# Designing a minibinder against a DUF4279 domain-containing protein

The target is a DUF4279 domain-containing protein from Microbacteriaceae.

Target sequence: MIQSGRASLTVVSTETDPALISEILGLVPTRVALRGSVRRSGRPLEHNVWTIDVEQSPNADADADETGTQALRDLVTGARPAIGKLSRLPDDCDAKIWWSADSDSTQGGFVLRAELAASIAELGVDVYATVYLEGGESTEAEQ

Starting binder sequence: DKVLEQVREYVKEEFGLEPSSEEEAGEVDADLNPLLIEDSDGRIHNFYVDVKGKSREERKKIRYELHDFQQEIMGEIDDQ

This is the structural model for those sequences.
């Protein structure tokens, strides 16, 4: 089952100051990287990166989200001030939600509740999702 | 494939790992980590990164770093 993960609302832009992105959206980013910054490979970033990153809290069964979408839900909830505002970003801005989900088994199922889907649609961004499975023991180690 | 070649270069430089296309990967299992790439035209490409032989802890670190990497290279891969 999905036990942990990360969700990020990311805006990239070639020309728009990240401070302006924060102002337009009414949100405070958790990470900003500027165009021209050198990534670990030595290659410079070709655009500014503005990100709100949310990690799924470990095992909170009392408040458990049995759907496996806790990180995504927390991100969308925190991003509610930006509803109706992404379209105000300059044209060089491109916004996406990135969701990485980690399963503790070969089962990677999740439940997308209708109210969460509706909230995502109000924000007006696509969700890019990757699900990572565990339990490749037959291929992970020597037999 | 120009996209796969560029992705391969980036991933090898950043992580020392070998990506493959869906077509090259064949049967997908837990040793093939998904990798989503948005190119300069906004098109989505599906790749995999082979993590065979990596420990559980190494795989966790790779997943964490791939998450950030995918965002950082949005629109940098040219499909021409």
């Amino acid at each position: 089952m999905i036990q942990s993960g990360r969700a990020s609302l990311t805006v990239v832009s070639t020309e728009t100051d990240p401070a302006l992105i924060s102002e337009i959206l009414g949100l405070v980013p958790t990470r900003v990287a500027l165009r021209g910054s050198v990534r670990r490979s030595g290659r410079p970033l070709e655009h500014n990166v503005w990100t709100i990153d949310v990690e799924q809290s470990p095992n909170a069964d009392a408040d458990a989200d049995e759907t496996g979408t806790q990180a995504l839900r927390d991100l969308v909830t925190g991003a509610r001030p930006a509803i109706g505002k992404l379209s105000r970003l300059p044209d060089d801005c491109d916004a996406k939600i990135w969701w990485s989900a980690d399963s503790d088994s070969t089962q990677g199922g999740f439940v997308l509740r209708a109210e969460l889907a509706a909230s995502i649609a109000e924000l007006g961004v696509d969700v890019y999702a990757t699900v990572y499975l565990e339990g490749g023991e037959s291929t992970e180690a020597e037999q | 494939d120009k996209v796969l070649e560029q992705v391969r270069e980036y991933v090898k430089e950043e992580f020392g790992l070998e990506p493959s296309s869906e077509e090259e990967a064949g049967e997908v299992d837990a040793d093939l980590n998904p990798l989503l790439i948005e190119d300069s035209d906004g098109r989505i490409h599906n790749f995999y990164v082979d993590v065979k032989g990596k420990s559980r802890e190494e795989r966790k670190k790779i997943r964490y770093e791939l998450h950030d990497f995918q965002q950082e290279i949005m629109g940098e891969i040219d499909d021409q």

All structures and outcomes described here are computed predictions, and none comes from an experiment.

## Strand 1, helix 3 and the loop beyond it

Q: Is the L36Y/H67D mutant predicted to bind less well than the starting design?

A: Yes, weaker binding is predicted. On binder strand 1, L36 lies against target W98, Y128 and T130, whereas tyrosine keeps only T130. On helix 3, H67 rests on target R6, W98 and S100 and hydrogen-bonds to S8 and S100. Aspartate bonds to target S100 and Y132 but gives up the packing. Uncovering W98 may be the cost, though either substitution could be responsible. The starting design remains the current lead.

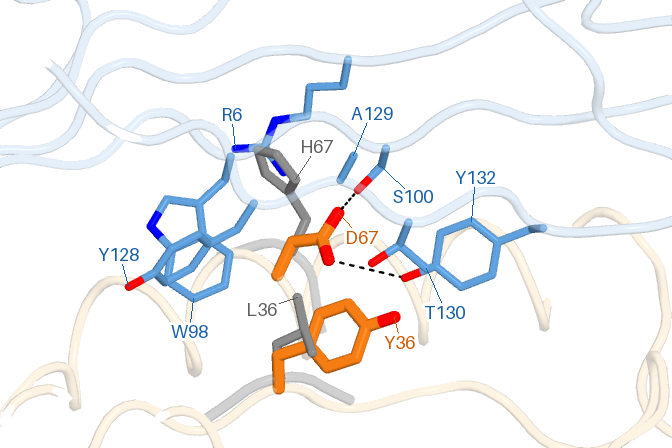
L36Y and H67D near target R6, W98, S100 and T130, with old side chains in gray, new ones in orange and target residues in blue. In every panel, a dashed line is a polar contact in that particular model; the text counts only contacts that most of the models share.

Q: Does E76T weaken or strengthen predicted binding?

A: Neither; predicted binding is steady. In the loop after helix 3, binder E76 forms a salt bridge with target R39 and bonds to the backbone of target E46, but also sits near E46's negative charge. Threonine simply leans on target E46 and H47. Losing an attraction and a repulsion together may even out. The substitution is not kept.

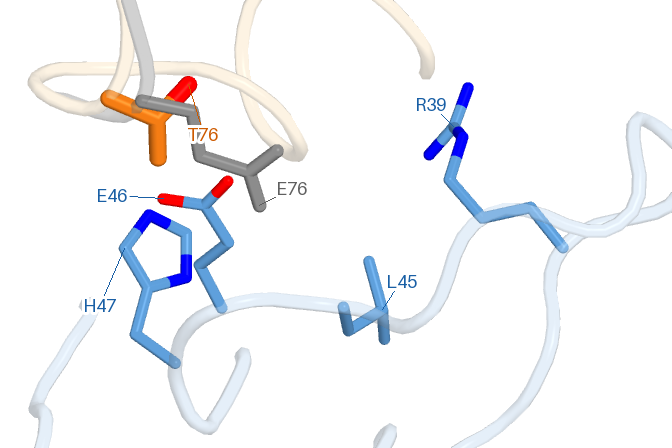
E76T beside target R39, L45, E46 and H47.

Q: What happens to binding if we go with D68N and M74A?

A: Very little; it is modelled as roughly unchanged. On helix 3, asparagine turns the salt bridge from binder D68 to target R6 into a hydrogen bond. In the following loop, M74 covers target V12, K96 and W98, while alanine only grazes H47 and W98. The design appears to tolerate both, and the current lead stays.

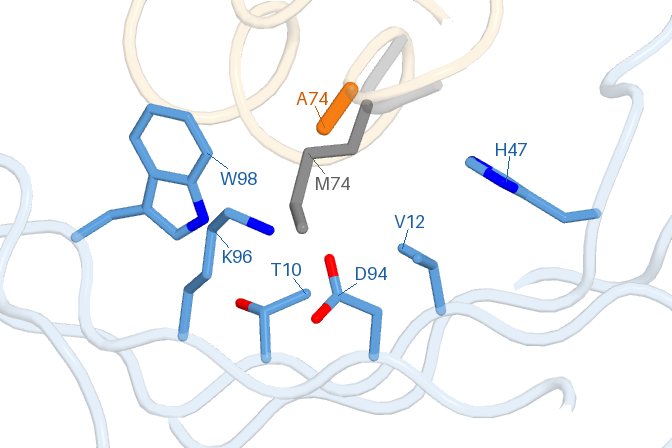
M74A with target V12, H47, K96 and W98.

## Helix 1 and the polar margins

Q: Suppose someone swaps in Y10L. Is that an upgrade for modelled binding?

A: No, the prediction is more of a wash. Tyrosine and leucine at this helix 1 position both lie against target R43, suggesting that a sizeable nonpolar side chain is enough for that contact. The binder keeps Y10.

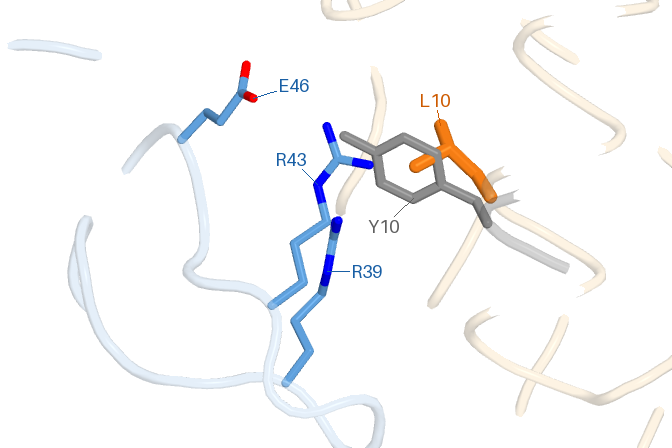
Y10L near target R39, R43 and E46.

Q: If the D29N/S55T mutant is made, is it predicted to lose grip on the target?

A: No, its grip is expected to stay the same. Both binder positions are in loops. Residue 29 has no lasting target contact in either form, and threonine loses only the glancing touch of S55 on target E140. So little is at stake locally that the result is unsurprising. Neither substitution is carried forward.

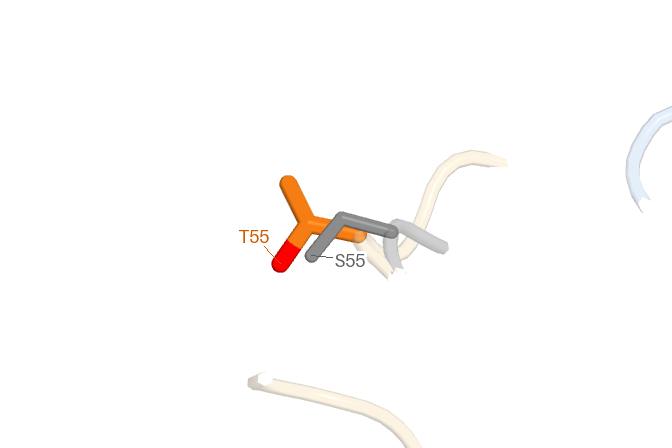
S55T, with no target residue close enough to be drawn.

Q: Any computed binding penalty from E65Q?

A: None is predicted, and no bonus either. On helix 3, binder E65 forms a salt bridge with target R40, which neutral glutamine merely brushes. That charge pair seems to contribute little, as is common where water competes for both partners. The current lead is unchanged.

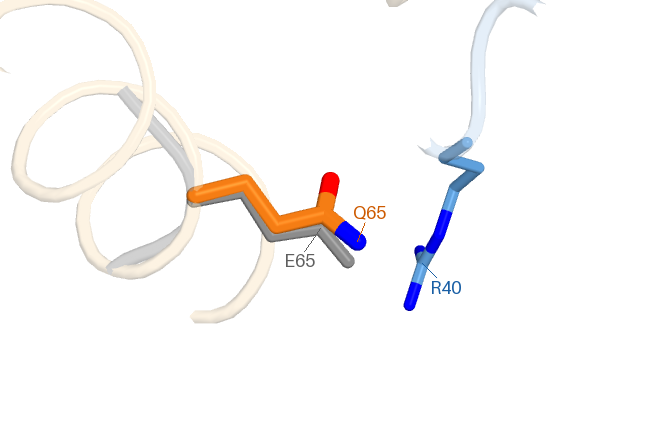
E65Q next to target R40.

## Along helix 3 and into the tail

Q: Is the mutant with M74A alone expected to bind less well than the current lead?

A: No, comparable binding is expected. Alanine lets go of target V12 and K96 but still touches W98. Binder E72 and E76 gain hydrogen bonds to target H47, which may compensate for the shorter side chain. Methionine stays.

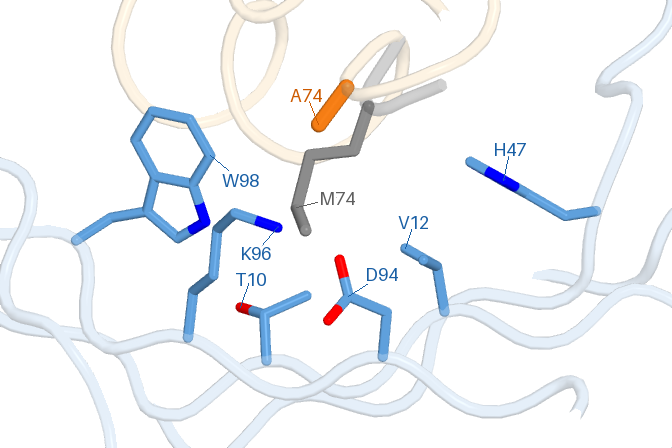
M74A among target V12, H47, K96 and W98.

Q: Does combining D68N with E76T weaken or strengthen modelled binding?

A: It strengthens predicted binding, and this mutant becomes the current lead. As before, binder N68 hydrogen-bonds to target R6 in place of a salt bridge, and T76 rests on target E46 and H47, giving up both the R39 salt bridge and the repulsion from E46. This time helix 1 also engages more closely: binder Y10 meets and hydrogen-bonds to target R39, and binder E14 bonds to the backbone of target S41. E76T is neutral alone, as is D68N alongside M74A, so the gain may need the pair.

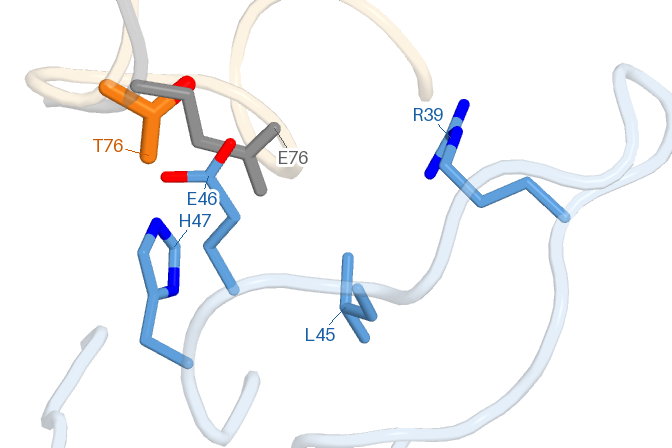
E76T, one substitution of the pair, with target R39, E46 and H47.

Q: What happens to binding if we go with R59K?

A: It is computed to improve, and K59 joins N68 and T76 in the current lead. Arginine at this helix 3 position has no stable target contact, and lysine only skims target Y132 and E134. The benefit may be indirect: binder D31 gains a hydrogen bond to target Y132, binder P34 reaches target V131, and binder R63 settles on target S100. Other contacts disappear, including the salt bridge from binder E38 to target K96.

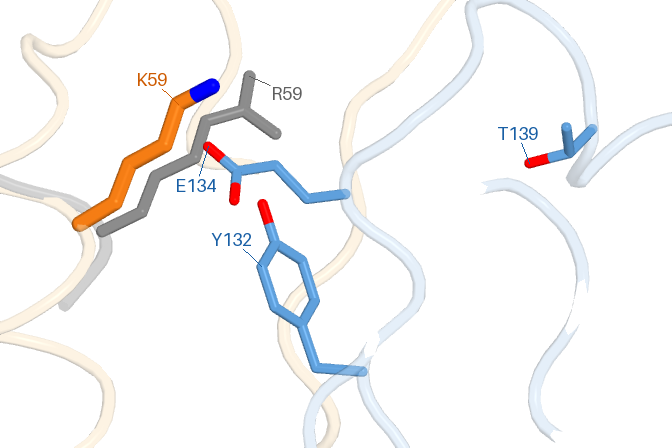
R59K near target Y132, E134 and T139.

## The surface around target W98

Q: Suppose someone swaps in E22Q and L36Q. Is that an upgrade?

A: No, a large downgrade is predicted, and both are dropped. Binder residue 22, on helix 2, makes no sustained target contact either way. At position 36, glutamine exchanges leucine's packing against target W98 and T130 for hydrogen bonds to T130 and the A129 backbone. Losing nonpolar contact is the likelier cause, although this pair does not isolate it.

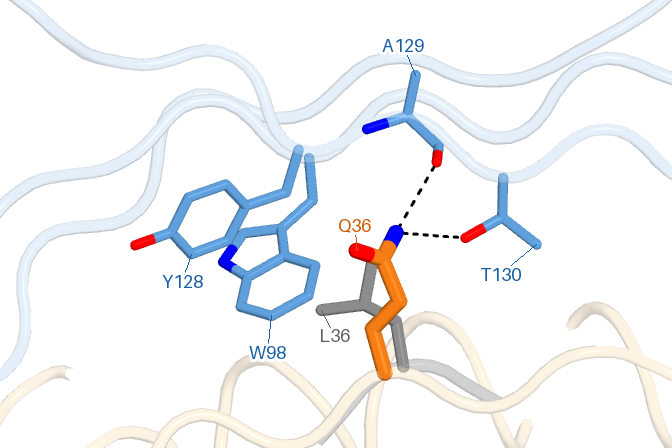
L36Q facing target W98, Y128, A129 and T130.

Q: If M74A is made in the current lead, is the binder expected to lose grip?

A: Yes, its modelled grip loosens, so M74 stays. Alanine retains target W98 but loses V12, K96 and a backbone hydrogen bond to target H47. The contacts that arrived with K59 also vanish. The same substitution is harmless in the starting design, which shows that tolerance in one background need not transfer to another.

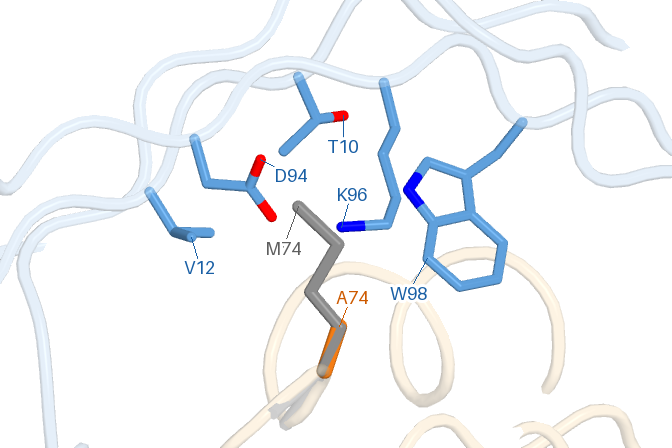
M74A beside target T10, V12, K96 and W98.

## The target's arginine-rich patch

Q: Any modelled binding penalty from E72Q?

A: Yes, a penalty is predicted, and E72 is retained. This helix 3 glutamate forms salt bridges with target R31 and R39. Glutamine lies against target R39 and L45 but cannot pair charges, and binder Y10 and E14 lose hydrogen bonds to target R39 and the S41 backbone, respectively. The negative charge probably helps organize this whole patch.

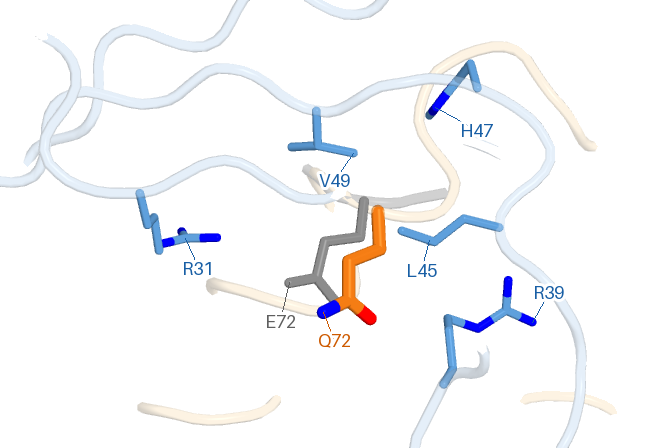
E72Q with target R31, R39, L45 and V49.

Q: Does E14Y weaken or strengthen computed binding?

A: It weakens predicted binding greatly and is discarded. On helix 1, binder E14 nestles against target R39, R40 and S41, with a salt bridge to R39 and hydrogen bonds to the side chain and backbone of S41. Tyrosine manages only contact with S41 and a backbone hydrogen bond to R40. A bulky neutral ring apparently cannot replace a carboxylate among these hydrogen-bond donors.

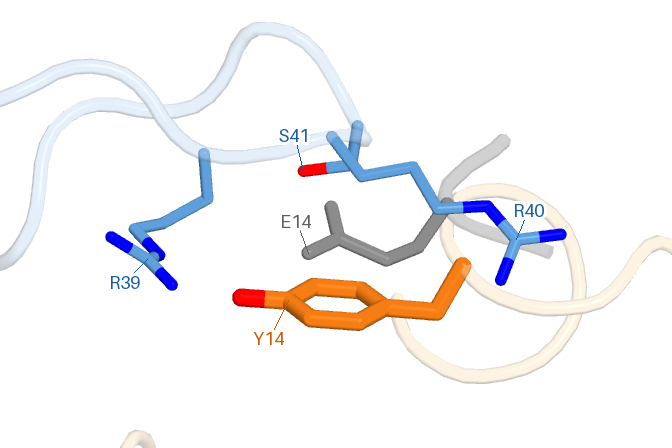
E14Y against target R39, R40 and S41.

Q: What happens to binding if we go with Y10V and Q71T?

A: It is expected to get much weaker, so the current lead stands. On helix 1, valine keeps target R43 but loses tyrosine's contacts with R39 and S41, and binder E9 loses its salt bridge to target R43. On helix 3, threonine still touches target T10 and W98, but bonds to target R31 instead of S8 and T10. Both replacements are shorter, so lost reach is a plausible cause, though their shares cannot be separated.

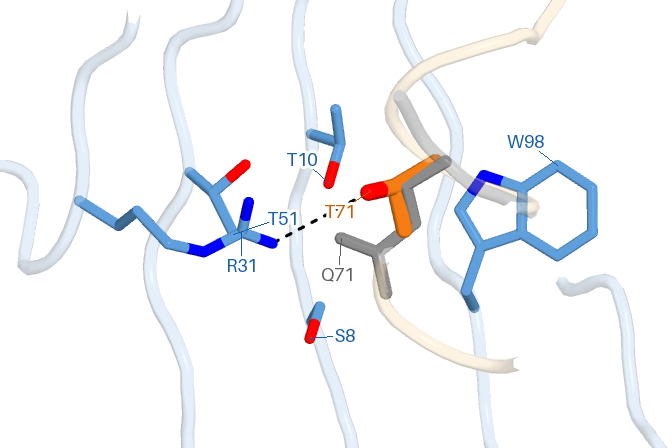
Q71T among target S8, T10, R31 and W98.

## Helix 3 and its adjoining loop

Q: Suppose someone swaps in Y64G and M74Q. Is that an upgrade?

A: No, it is a predicted downgrade, and neither is kept. Glycine removes most of binder Y64's contact with target R6, and its flexibility may loosen helix 3. Glutamine at 74 preserves methionine's contacts and adds a hydrogen bond to target W98, yet brings a polar group to a largely nonpolar spot. Either could account for the loss.

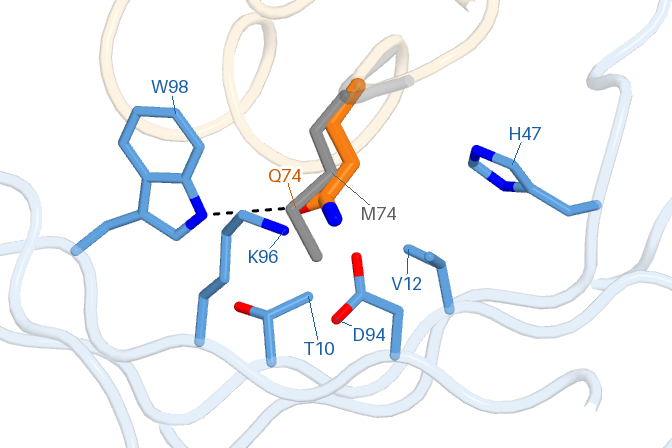
M74Q near target V12, H47, K96 and W98.

Q: If the K59Q mutant is made, is it expected to lose grip on the target?

A: Yes, a looser grip is computed, and K59 stays. Glutamine loses lysine's faint touch on target Y132 and E134, along with the contacts that binder D31, P34 and R63 gained with lysine. Since arginine also does less well here, positive charge alone is not the explanation. Lysine may favor a slightly different seating of the binder.

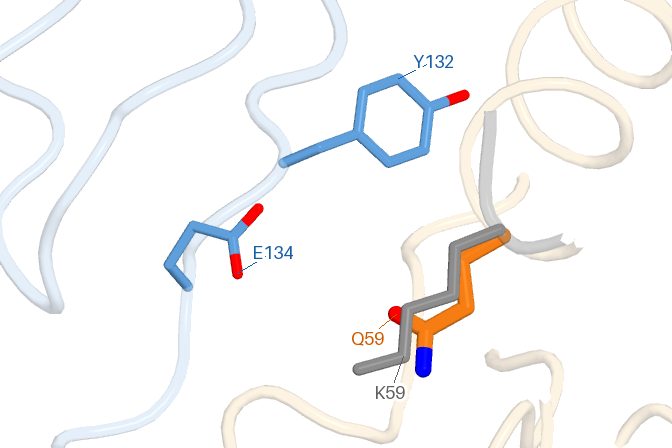
K59Q with target Y132 and E134.

## Strand 1 and the loop before it

Q: Any computed binding penalty from E38N?

A: Yes, a large one is predicted, so the binder keeps E38. Asparagine on strand 1 maintains the packing and hydrogen bond with target Y128 and even removes a like charge near target D94. The local contacts therefore do not explain the result. Farther off, binder Y10 and E14 lose interactions with target R39, which may signal a wider shift.

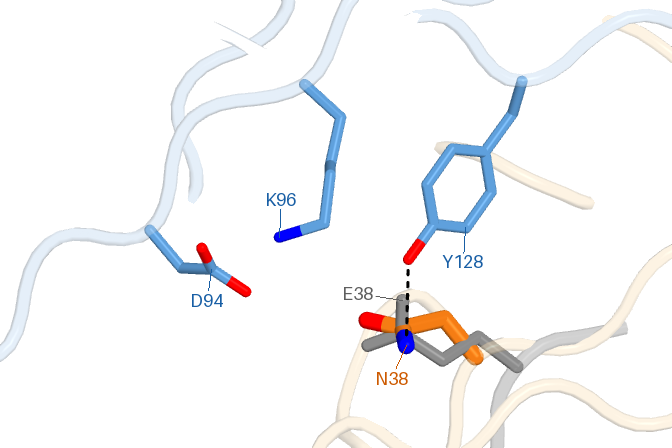
E38N beside target D94, K96 and Y128.

Q: Is the L36A mutant expected to bind less well than the current lead?

A: Yes, far weaker binding is predicted, and L36 stays. Alanine touches target Y128 but no longer reaches W98 or T130. This substitution stands alone, so it ties the loss to position 36. Tyrosine, glutamine and alanine all forfeit contact with W98, suggesting that both the shape and the nonpolar character of leucine matter.

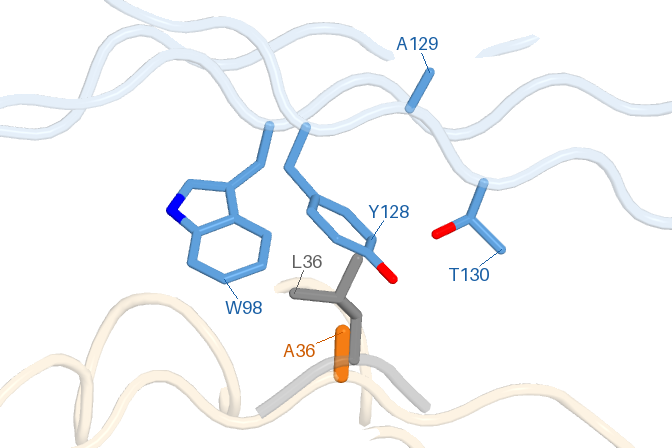
L36A opposite target W98, Y128, A129 and T130.

Q: Does pairing D31F with L32Y weaken or strengthen predicted binding?

A: It weakens modelled binding, and the pair is set aside. Binder D31, in a loop, touches and hydrogen-bonds to target Y132, whereas phenylalanine lies against target E137. On strand 1, Y32 loses leucine's light contact with Y132. Binder R63 also loses its bonds to the backbone of target A101 and T130. The rings may disrupt this polar network, but neither can be blamed alone.

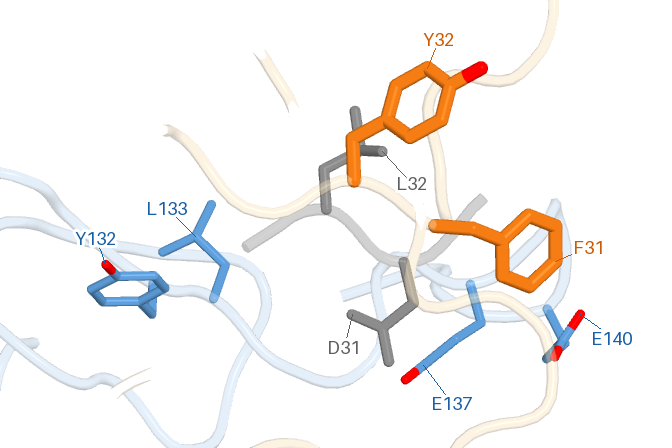
D31F and L32Y near target Y132, L133, E137 and E140.

## What this target wants from a binder

The best design carries R59K, D68N and E76T, and is predicted to bind far better than the start, with a confidently modelled interface.

Final sequence: DKVLEQVREYVKEEFGLEPSSEEEAGEVDADLNPLLIEDSDGRIHNFYVDVKGKSREEKKKIRYELHNFQQEIMGTIDDQ

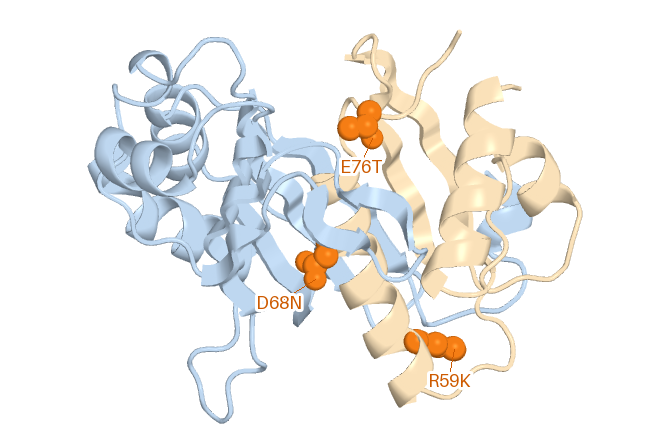
The whole final complex, with the target in pale blue, the binder in pale orange and side chains that differ from the start as orange spheres.

On strand 1, the predictions favor leucine at binder position 36 against target W98 and T130, and glutamate at 38, for reasons that remain unclear. At the arginine-rich patch they favor carboxylates: binder E14 for target R39 and S41, and binder E72 for target R31 and R39. They also prefer neutral, polar N68 and T76 together, lysine at 59 and, in that background, the long nonpolar M74 over target V12, K96 and W98.

Binder Y10, D31, Y64, H67 and Q71 look worth preserving, although the evidence comes from paired substitutions. Position 65 tolerates glutamine, and position 10 leucine, at least in the starting design.

The predictions argue against a small, polar or aromatic residue at 36, against removing the charge at 14, 38 or 72, and against aromatic rings at 31 and 32 together. They also favor rechecking neutral substitutions whenever the surrounding design changes, since these can become part of a gain or turn into a loss.